# Tuning a minibinder against the RNA-binding protein KhpA

The starting design was a helical minibinder of 75 residues, and its target was the RNA-binding protein KhpA. All structures and binding effects described here were computed, and none were measured.

Target sequence: MSDLHLEELIVSLVKPLVDHPDDVQVFKEENPERIMFRLSVNREDTGKIIGKKGRTARAIRSVVFAAGAQSSKKVQLEIAD

Starting design: NNEIEAEEAGLSEEEKERRRELREEAIERLAKVLKYMPEDKRLKAAFEEILVGMKIPPEEAKRRAKELLEIAENQ

Folding the sequences together gives this model.
């Protein structure tokens, strides 16, 4: 059974989208009910992560939510400026 | 790919290779986690949108997203 590491998934998805891949960081915040991942990117790359009409950010959130479906906790992604 | 070439104009060959590796890593990771995801038509659209964000042409992104979902179904 493969291990699923959501931090690594988020980082891997975001790095090719941005001009500053070495500035991509993901921070995990967890309590008994949920796991929140906070994505930080270079400020010049924020628009690339959000995309037109927020479509890129929405797509990333959808993939992360689906990949976390096996978790007993609610999995969420927040994109920090 | 014209959008990737334009985006990477002026980069060294080493940096172009690094960016290619980052795109390949993202696609590989998507393929690996798909077997644990519920089947959902919205995921195809999400994969497609992420690939377009990587500057993959829309028709190719659509084909690649379909291939990713077909691989997951066969695992």
């Amino acid at each position: 059974m493969s291990d699923l590491h959501l931090e690594e998934l988020i980082v891997s998805l975001v790095k090719p989208l941005v001009d500053h891949p070495d500035d991509v960081q993901v921070f995990k915040e967890e309590n008994p009910e949920r796991i929140m991942f906070r994505l930080s990117v270079n400020r010049e790359d924020t628009g690339k992560i959000i995309g037109k009409k927020g479509r890129t950010a929405r797509a990333i959130r959808s993939v992360v939510f689906a990949a976390g479906a096996q978790s007993s906790k609610k999995v969420q992604l927040e994109i920090a400026d | 790919n014209n959008e990737i070439e334009a985006e990477e104009a002026g980069l060294s060959e080493e940096e172009k290779e690094r960016r290619r590796e980052l795109r390949e890593e993202a696609i590989e990771r998507l393929a690996k986690v798909l077997k644990y995801m519920p089947e959902d038509k919205r995921l195809k659209a999400a994969f497609e949108e992420i690939l377009v964000g990587m500057k993959i042409p829309p028709e190719e992104a659509k084909r690649r997203a379909k291939e990713l979902l077909e691989i997951a179904e066969n695992q």

The binder's second and third helices lay across a largely nonpolar target patch that included L9, L13, P16, A59, V63 and A66. Around it, binder R18, R19 and R29 formed salt bridges with target D22, D19 and E8, respectively. Each mutant of the binder was made from the best design so far and compared with it.

## 1. E7→A/L51→M

Binder E7, in helix 1, sat near the similarly charged target D19, while L51 in helix 3 had no stable target contact. The mutant ranked higher, and both changes were carried forward. Neither new residue engaged the target. Relief of charge repulsion may have helped, but its effect cannot be separated from that of M51.

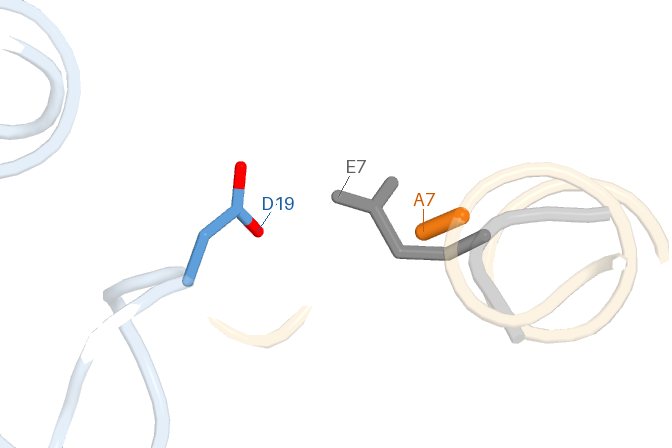
E7→A near target D19, with the old side chain in gray, the new one in orange and the target residue in blue. Each close-up shows one of several predicted models, with close polar atoms joined by dashes; a bond that most other predictions lack is treated as absent in the text.

## 2. Y36→S/M54→W

Y36 in helix 2 rested on target L4, and M54 in helix 3 on target P16. The calculation disfavored this pair, and it was dropped. S36 made a backbone hydrogen bond to target Q70. W54 touched target L13, P16 and L17 and hydrogen-bonded to the L13 backbone. Losing the tyrosine's packing, or nearby contacts such as binder A26 on target P16, may have outweighed these gains.

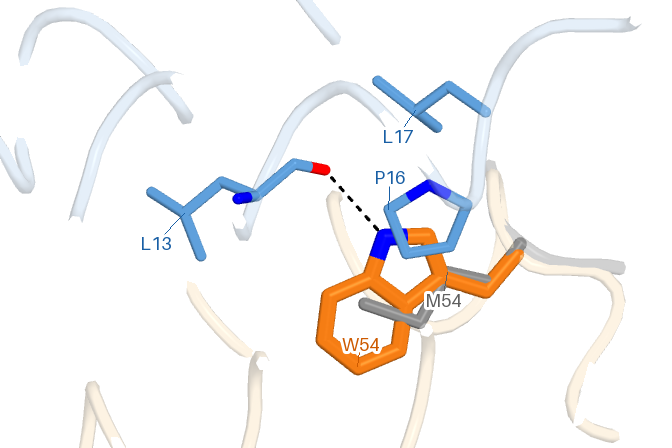
M54→W with target L13, P16 and L17.

## 3. M37→I/E49→F

Loop residue M37 touched target A66, and E49 in helix 3 lay against target R55 and A59. Predicted binding was far worse. The pose shifted, with F49 on target L13 and V63 and I37 on target A66 and A67. Binder L30 lost its contact with target L13, suggesting that the new ring competed for an already occupied surface.

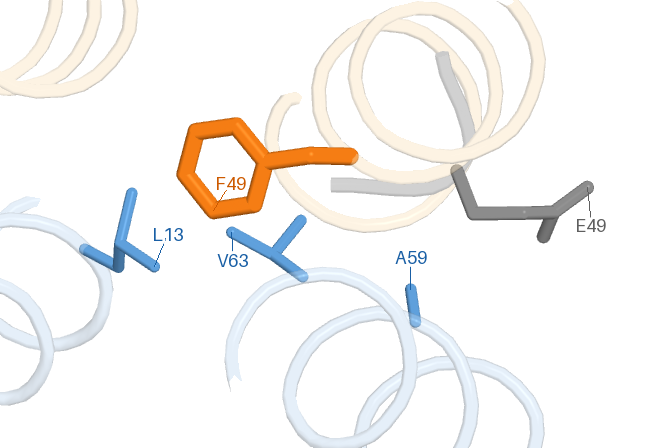
E49→F with target L13, A59 and V63, the old binder overlaid on the new pose.

## 4. R18→H

R18 in helix 2 formed a salt bridge with target D22. Replacing it left the ranking essentially unchanged, and arginine stayed. H18 made no lasting contact, while binder R19 gained a hydrogen bond to the backbone of target V18. The bridge appeared dispensable, as exposed ion pairs often are.

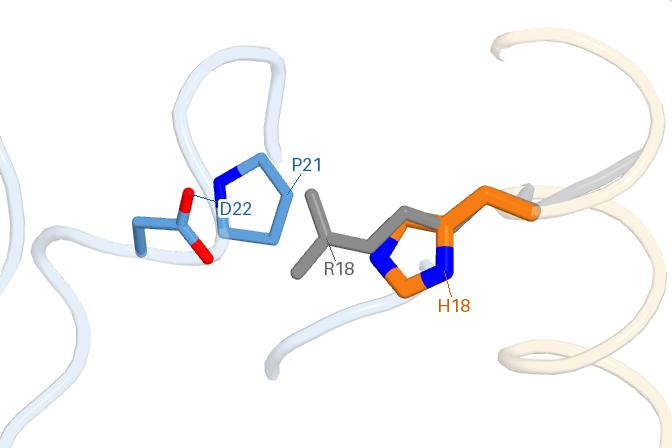
R18→H with target P21 and D22.

## 5. E49→D/M54→V

In helix 3, E49 leaned on target R55 and A59, and M54 on target P16. This mutant was a much poorer predicted binder. D49 scarcely reached its partners, while V54 touched target P16 and L17. Shorter reach could be responsible, as could the weaker tendency of both new residues to form helices.

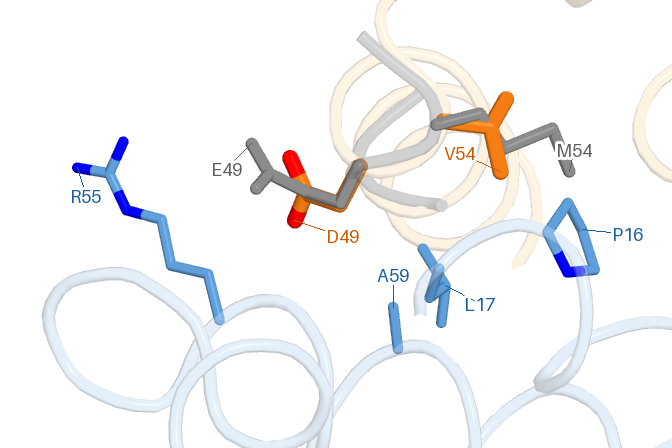
E49→D/M54→V with target P16, L17, R55 and A59.

## 6. M37→P/L69→I

M37 reached from its loop to target A66, whereas L69 in helix 4 had no regular target partner. The pair ranked lower. Neither replacement held a target contact. The lost methionine packing or a stiffer loop could explain the decline, though I69 may have contributed.

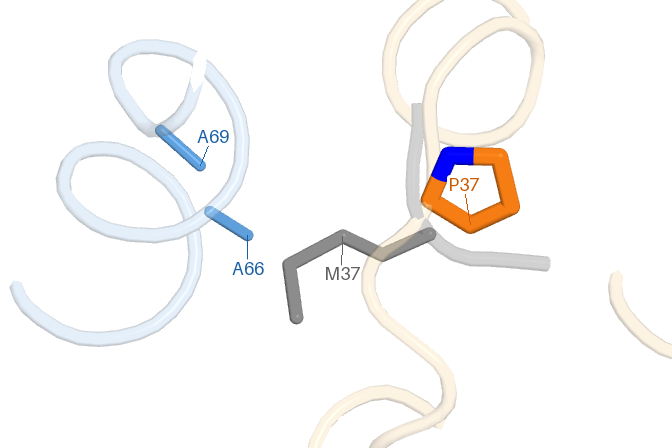
M37→P with target A66 and A69.

## 7. R18→P/Y36→E

Toward opposite ends of helix 2, R18 paired with target D22 and Y36 touched target L4. The calculation strongly disfavored the mutant and could not place it reliably on the target. Since histidine had been tolerated at position 18, the lost bridge alone was an unlikely cause. Proline may have disrupted the helix, and glutamate may have been a poor neighbor for leucine.

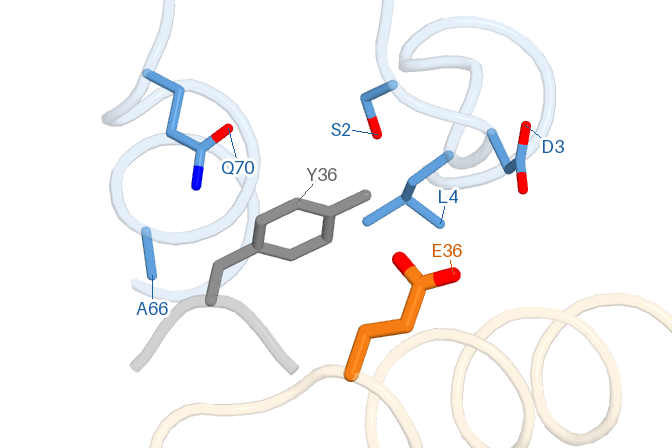
Y36→E overlaid on the earlier design's pose, with target S2, D3, L4, A66 and Q70.

## 8. R18→Y/I50→V

R18 bridged to target D22, and I50 in helix 3 sat on target A59 and I60. Predicted binding hardly moved, and neither change was kept. Y18 hydrogen-bonded to target D22, and V50 retained only target A59. Each preserved part of the old interaction, which perhaps sufficed.

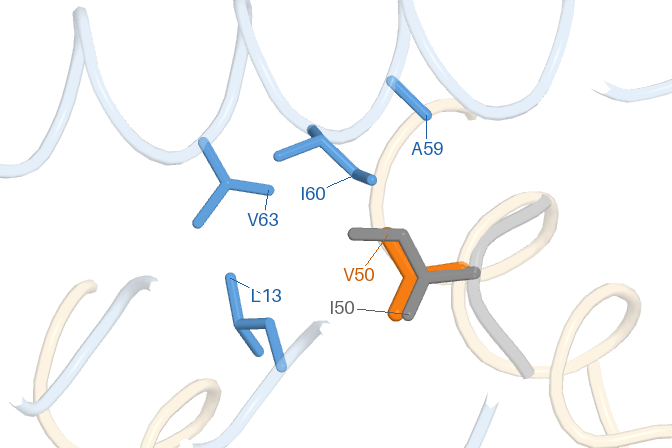
I50→V with target L13, A59, I60 and V63.

## 9. K32→E/L34→A

Neither K32 nor L34, both in helix 2, consistently touched the target. Together the changes were predicted to boost binding, and this became the best design so far. The new residues also stayed off the target. Binder R29 gained packing on target L9, while binder V33 lost target A67. These contacts do not clearly explain the gain.

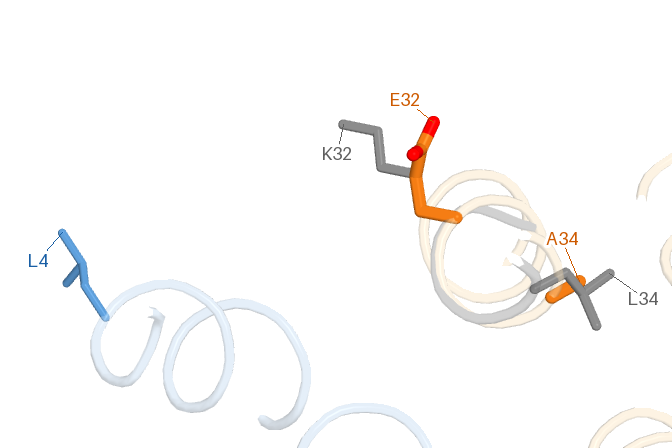
K32→E/L34→A with target L4.

## 10. A7→E/G53→L

A7 had no persistent target contact, and G53 in helix 3 only grazed target L17. The mutant was predicted to bind worse. The restored E7 found no partner, L53 pressed on target T56, and binder E25 lost its hold on target S12. Leucine may have crowded the interface, although the reversal at position 7 could also have mattered.

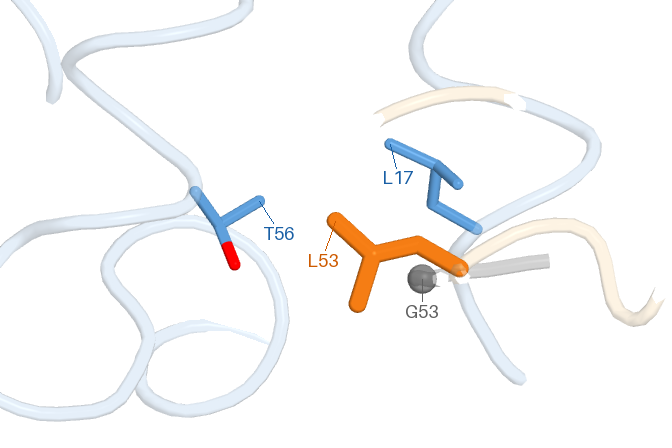
G53→L with target L17 and T56.

## 11. R23→K/L30→R

Along helix 2, R23 touched target P16, and L30 nestled against target L13 and V63. The ranking fell sharply, and no dependable binding pose emerged. Burying arginine's charge among nonpolar side chains seems a likelier cause than the conservative lysine change, though neither was tested alone.

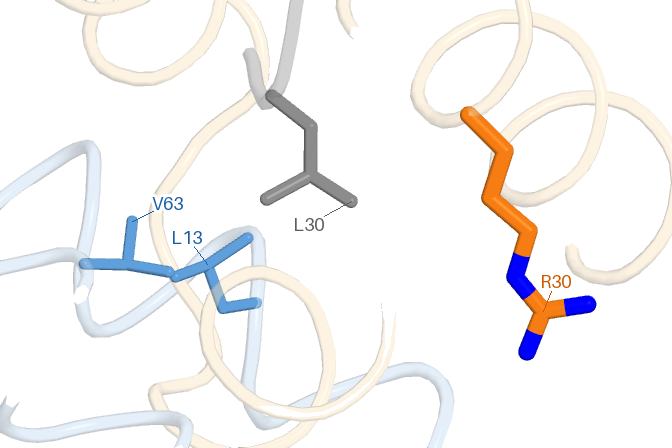
L30→R overlaid on the earlier design's pose, with target L13 and V63.

## 12. R18→N/L22→W

R18 paired with target D22 but also lay near the positive target K15. One helical turn along, L22 covered target K15, P16 and P21. The result was a near tie, and the mutant was set aside. N18 had no steady partner, and W22 met the same residues as leucine, so the extra bulk apparently offered little.

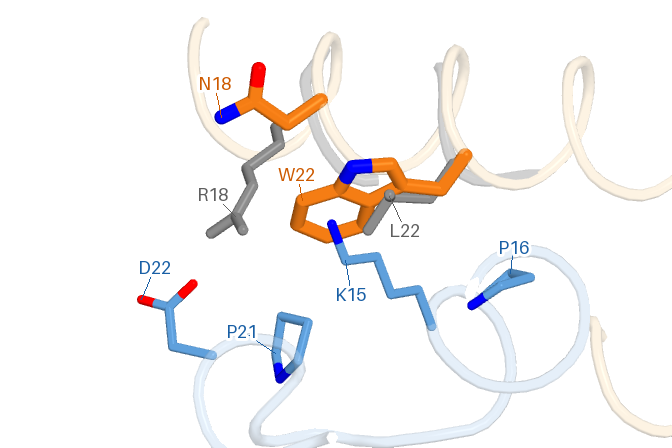
R18→N/L22→W with target K15, P16, P21 and D22.

## 13. R23→A/E49→V

R23 rested on target P16, while E49 touched target R55 and A59 and now also formed a salt bridge with R55. This mutant ranked about level and was not adopted. A23 only brushed the proline, and V49 kept both packing partners without the bridge. Fit may therefore matter more than charge at position 49, although new hydrogen bonds from binder R19 to the target backbone could have compensated.

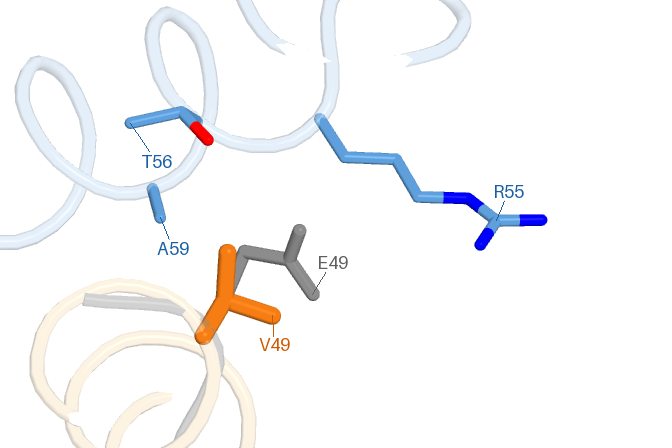
E49→V with target R55, T56 and A59.

## 14. G53→Y

G53 made only glancing contact with target L17. This single change was predicted to diminish binding greatly. Like leucine before it, Y53 lay against target T56. Both results suggest that helix 3 passed too close to the target here to accept a bulky side chain.

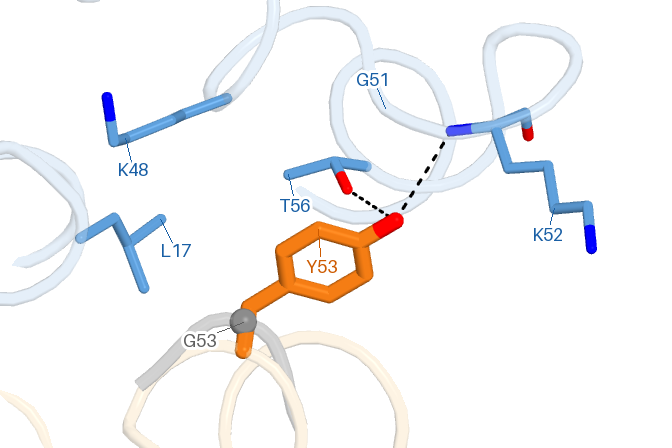
G53→Y with target L17, K48, G51, K52 and T56.

## 15. E25→Q

E25 in helix 2 touched target S12 and hydrogen-bonded to it. The calculation showed no real preference, so glutamate remained. Q25 let go of the serine. Binder L30, V33 and L43 lost contact with target V63, while binder M37 gained it, and both V33 and M37 reached target A67. These shifts may have balanced out.

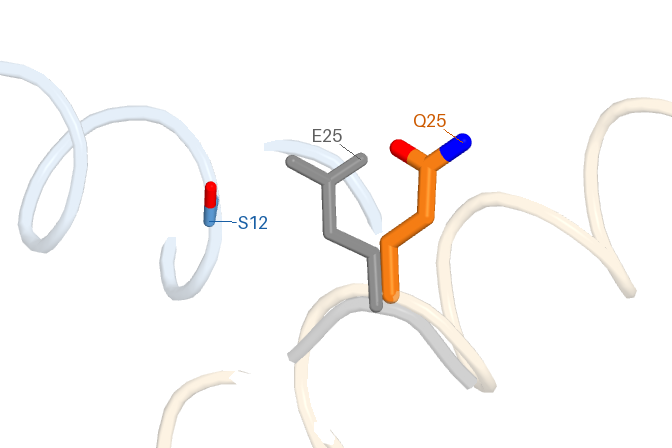
E25→Q with target S12.

## 16. E73→R

E73 lay in helix 4, away from the target. The charge reversal gave a better predicted binder and was kept. R73 made no target contact either, but binder V33 and Y36 both gained packing on target A67. An indirect effect on the fold or on overall charge is possible, though the contacts leave the cause open.

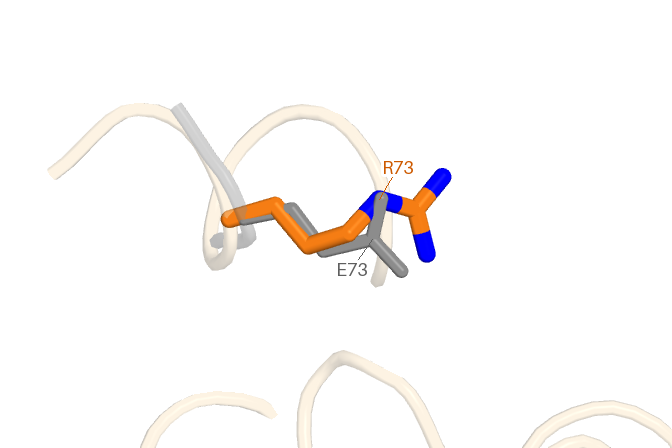
E73→R, with no target residue near enough to be drawn.

## The final design and what the predictions favor

Mutant 16 was the best overall, carrying E7→A/K32→E/L34→A/L51→M/E73→R. It ranked far above the start, and its interface was predicted with confidence.

Final design: NNEIEAAEAGLSEEEKERRRELREEAIERLAEVAKYMPEDKRLKAAFEEIMVGMKIPPEEAKRRAKELLEIARNQ

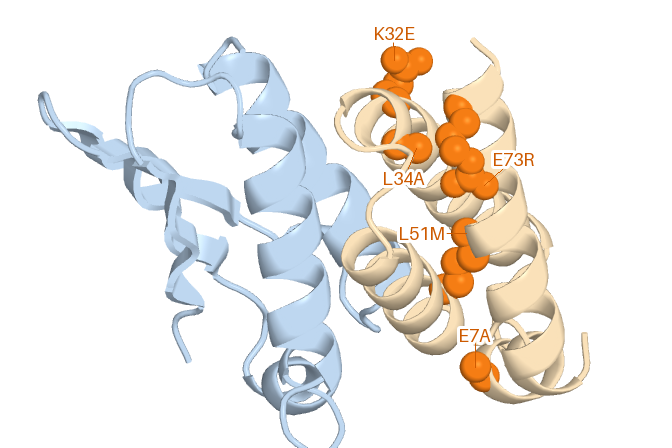
The final complex, with the target in pale blue, the binder in pale orange and side chains that differ from the start as orange spheres.

None of the five new residues steadily touched the target. The predictions thus favor preserving the nonpolar face while exploring positions outside it.

On that face, they favor nonpolar binder residues: L22 and A26 over target P16, L30 and V33 across target L9, L13 and V63, M37 and L43 on target A66, A46, F47 and I50 along target A59 to V63, and M54 beside target P16. Several of these were never varied, so their importance is inferred from the modelled contacts. At the rim, binder R29 kept its bridge to target E8, while positions 18 and 25 tolerated other polar residues.

The predictions also favor glycine at binder position 53 and a side chain at 49 that fits against target R55 and A59, as glutamate and valine did. The clearest thing to avoid is bulk at 53. Paired changes further argue against charge at 30, proline within helix 2, phenylalanine or aspartate at 49, and the replacements tried for binder Y36, M37 and M54.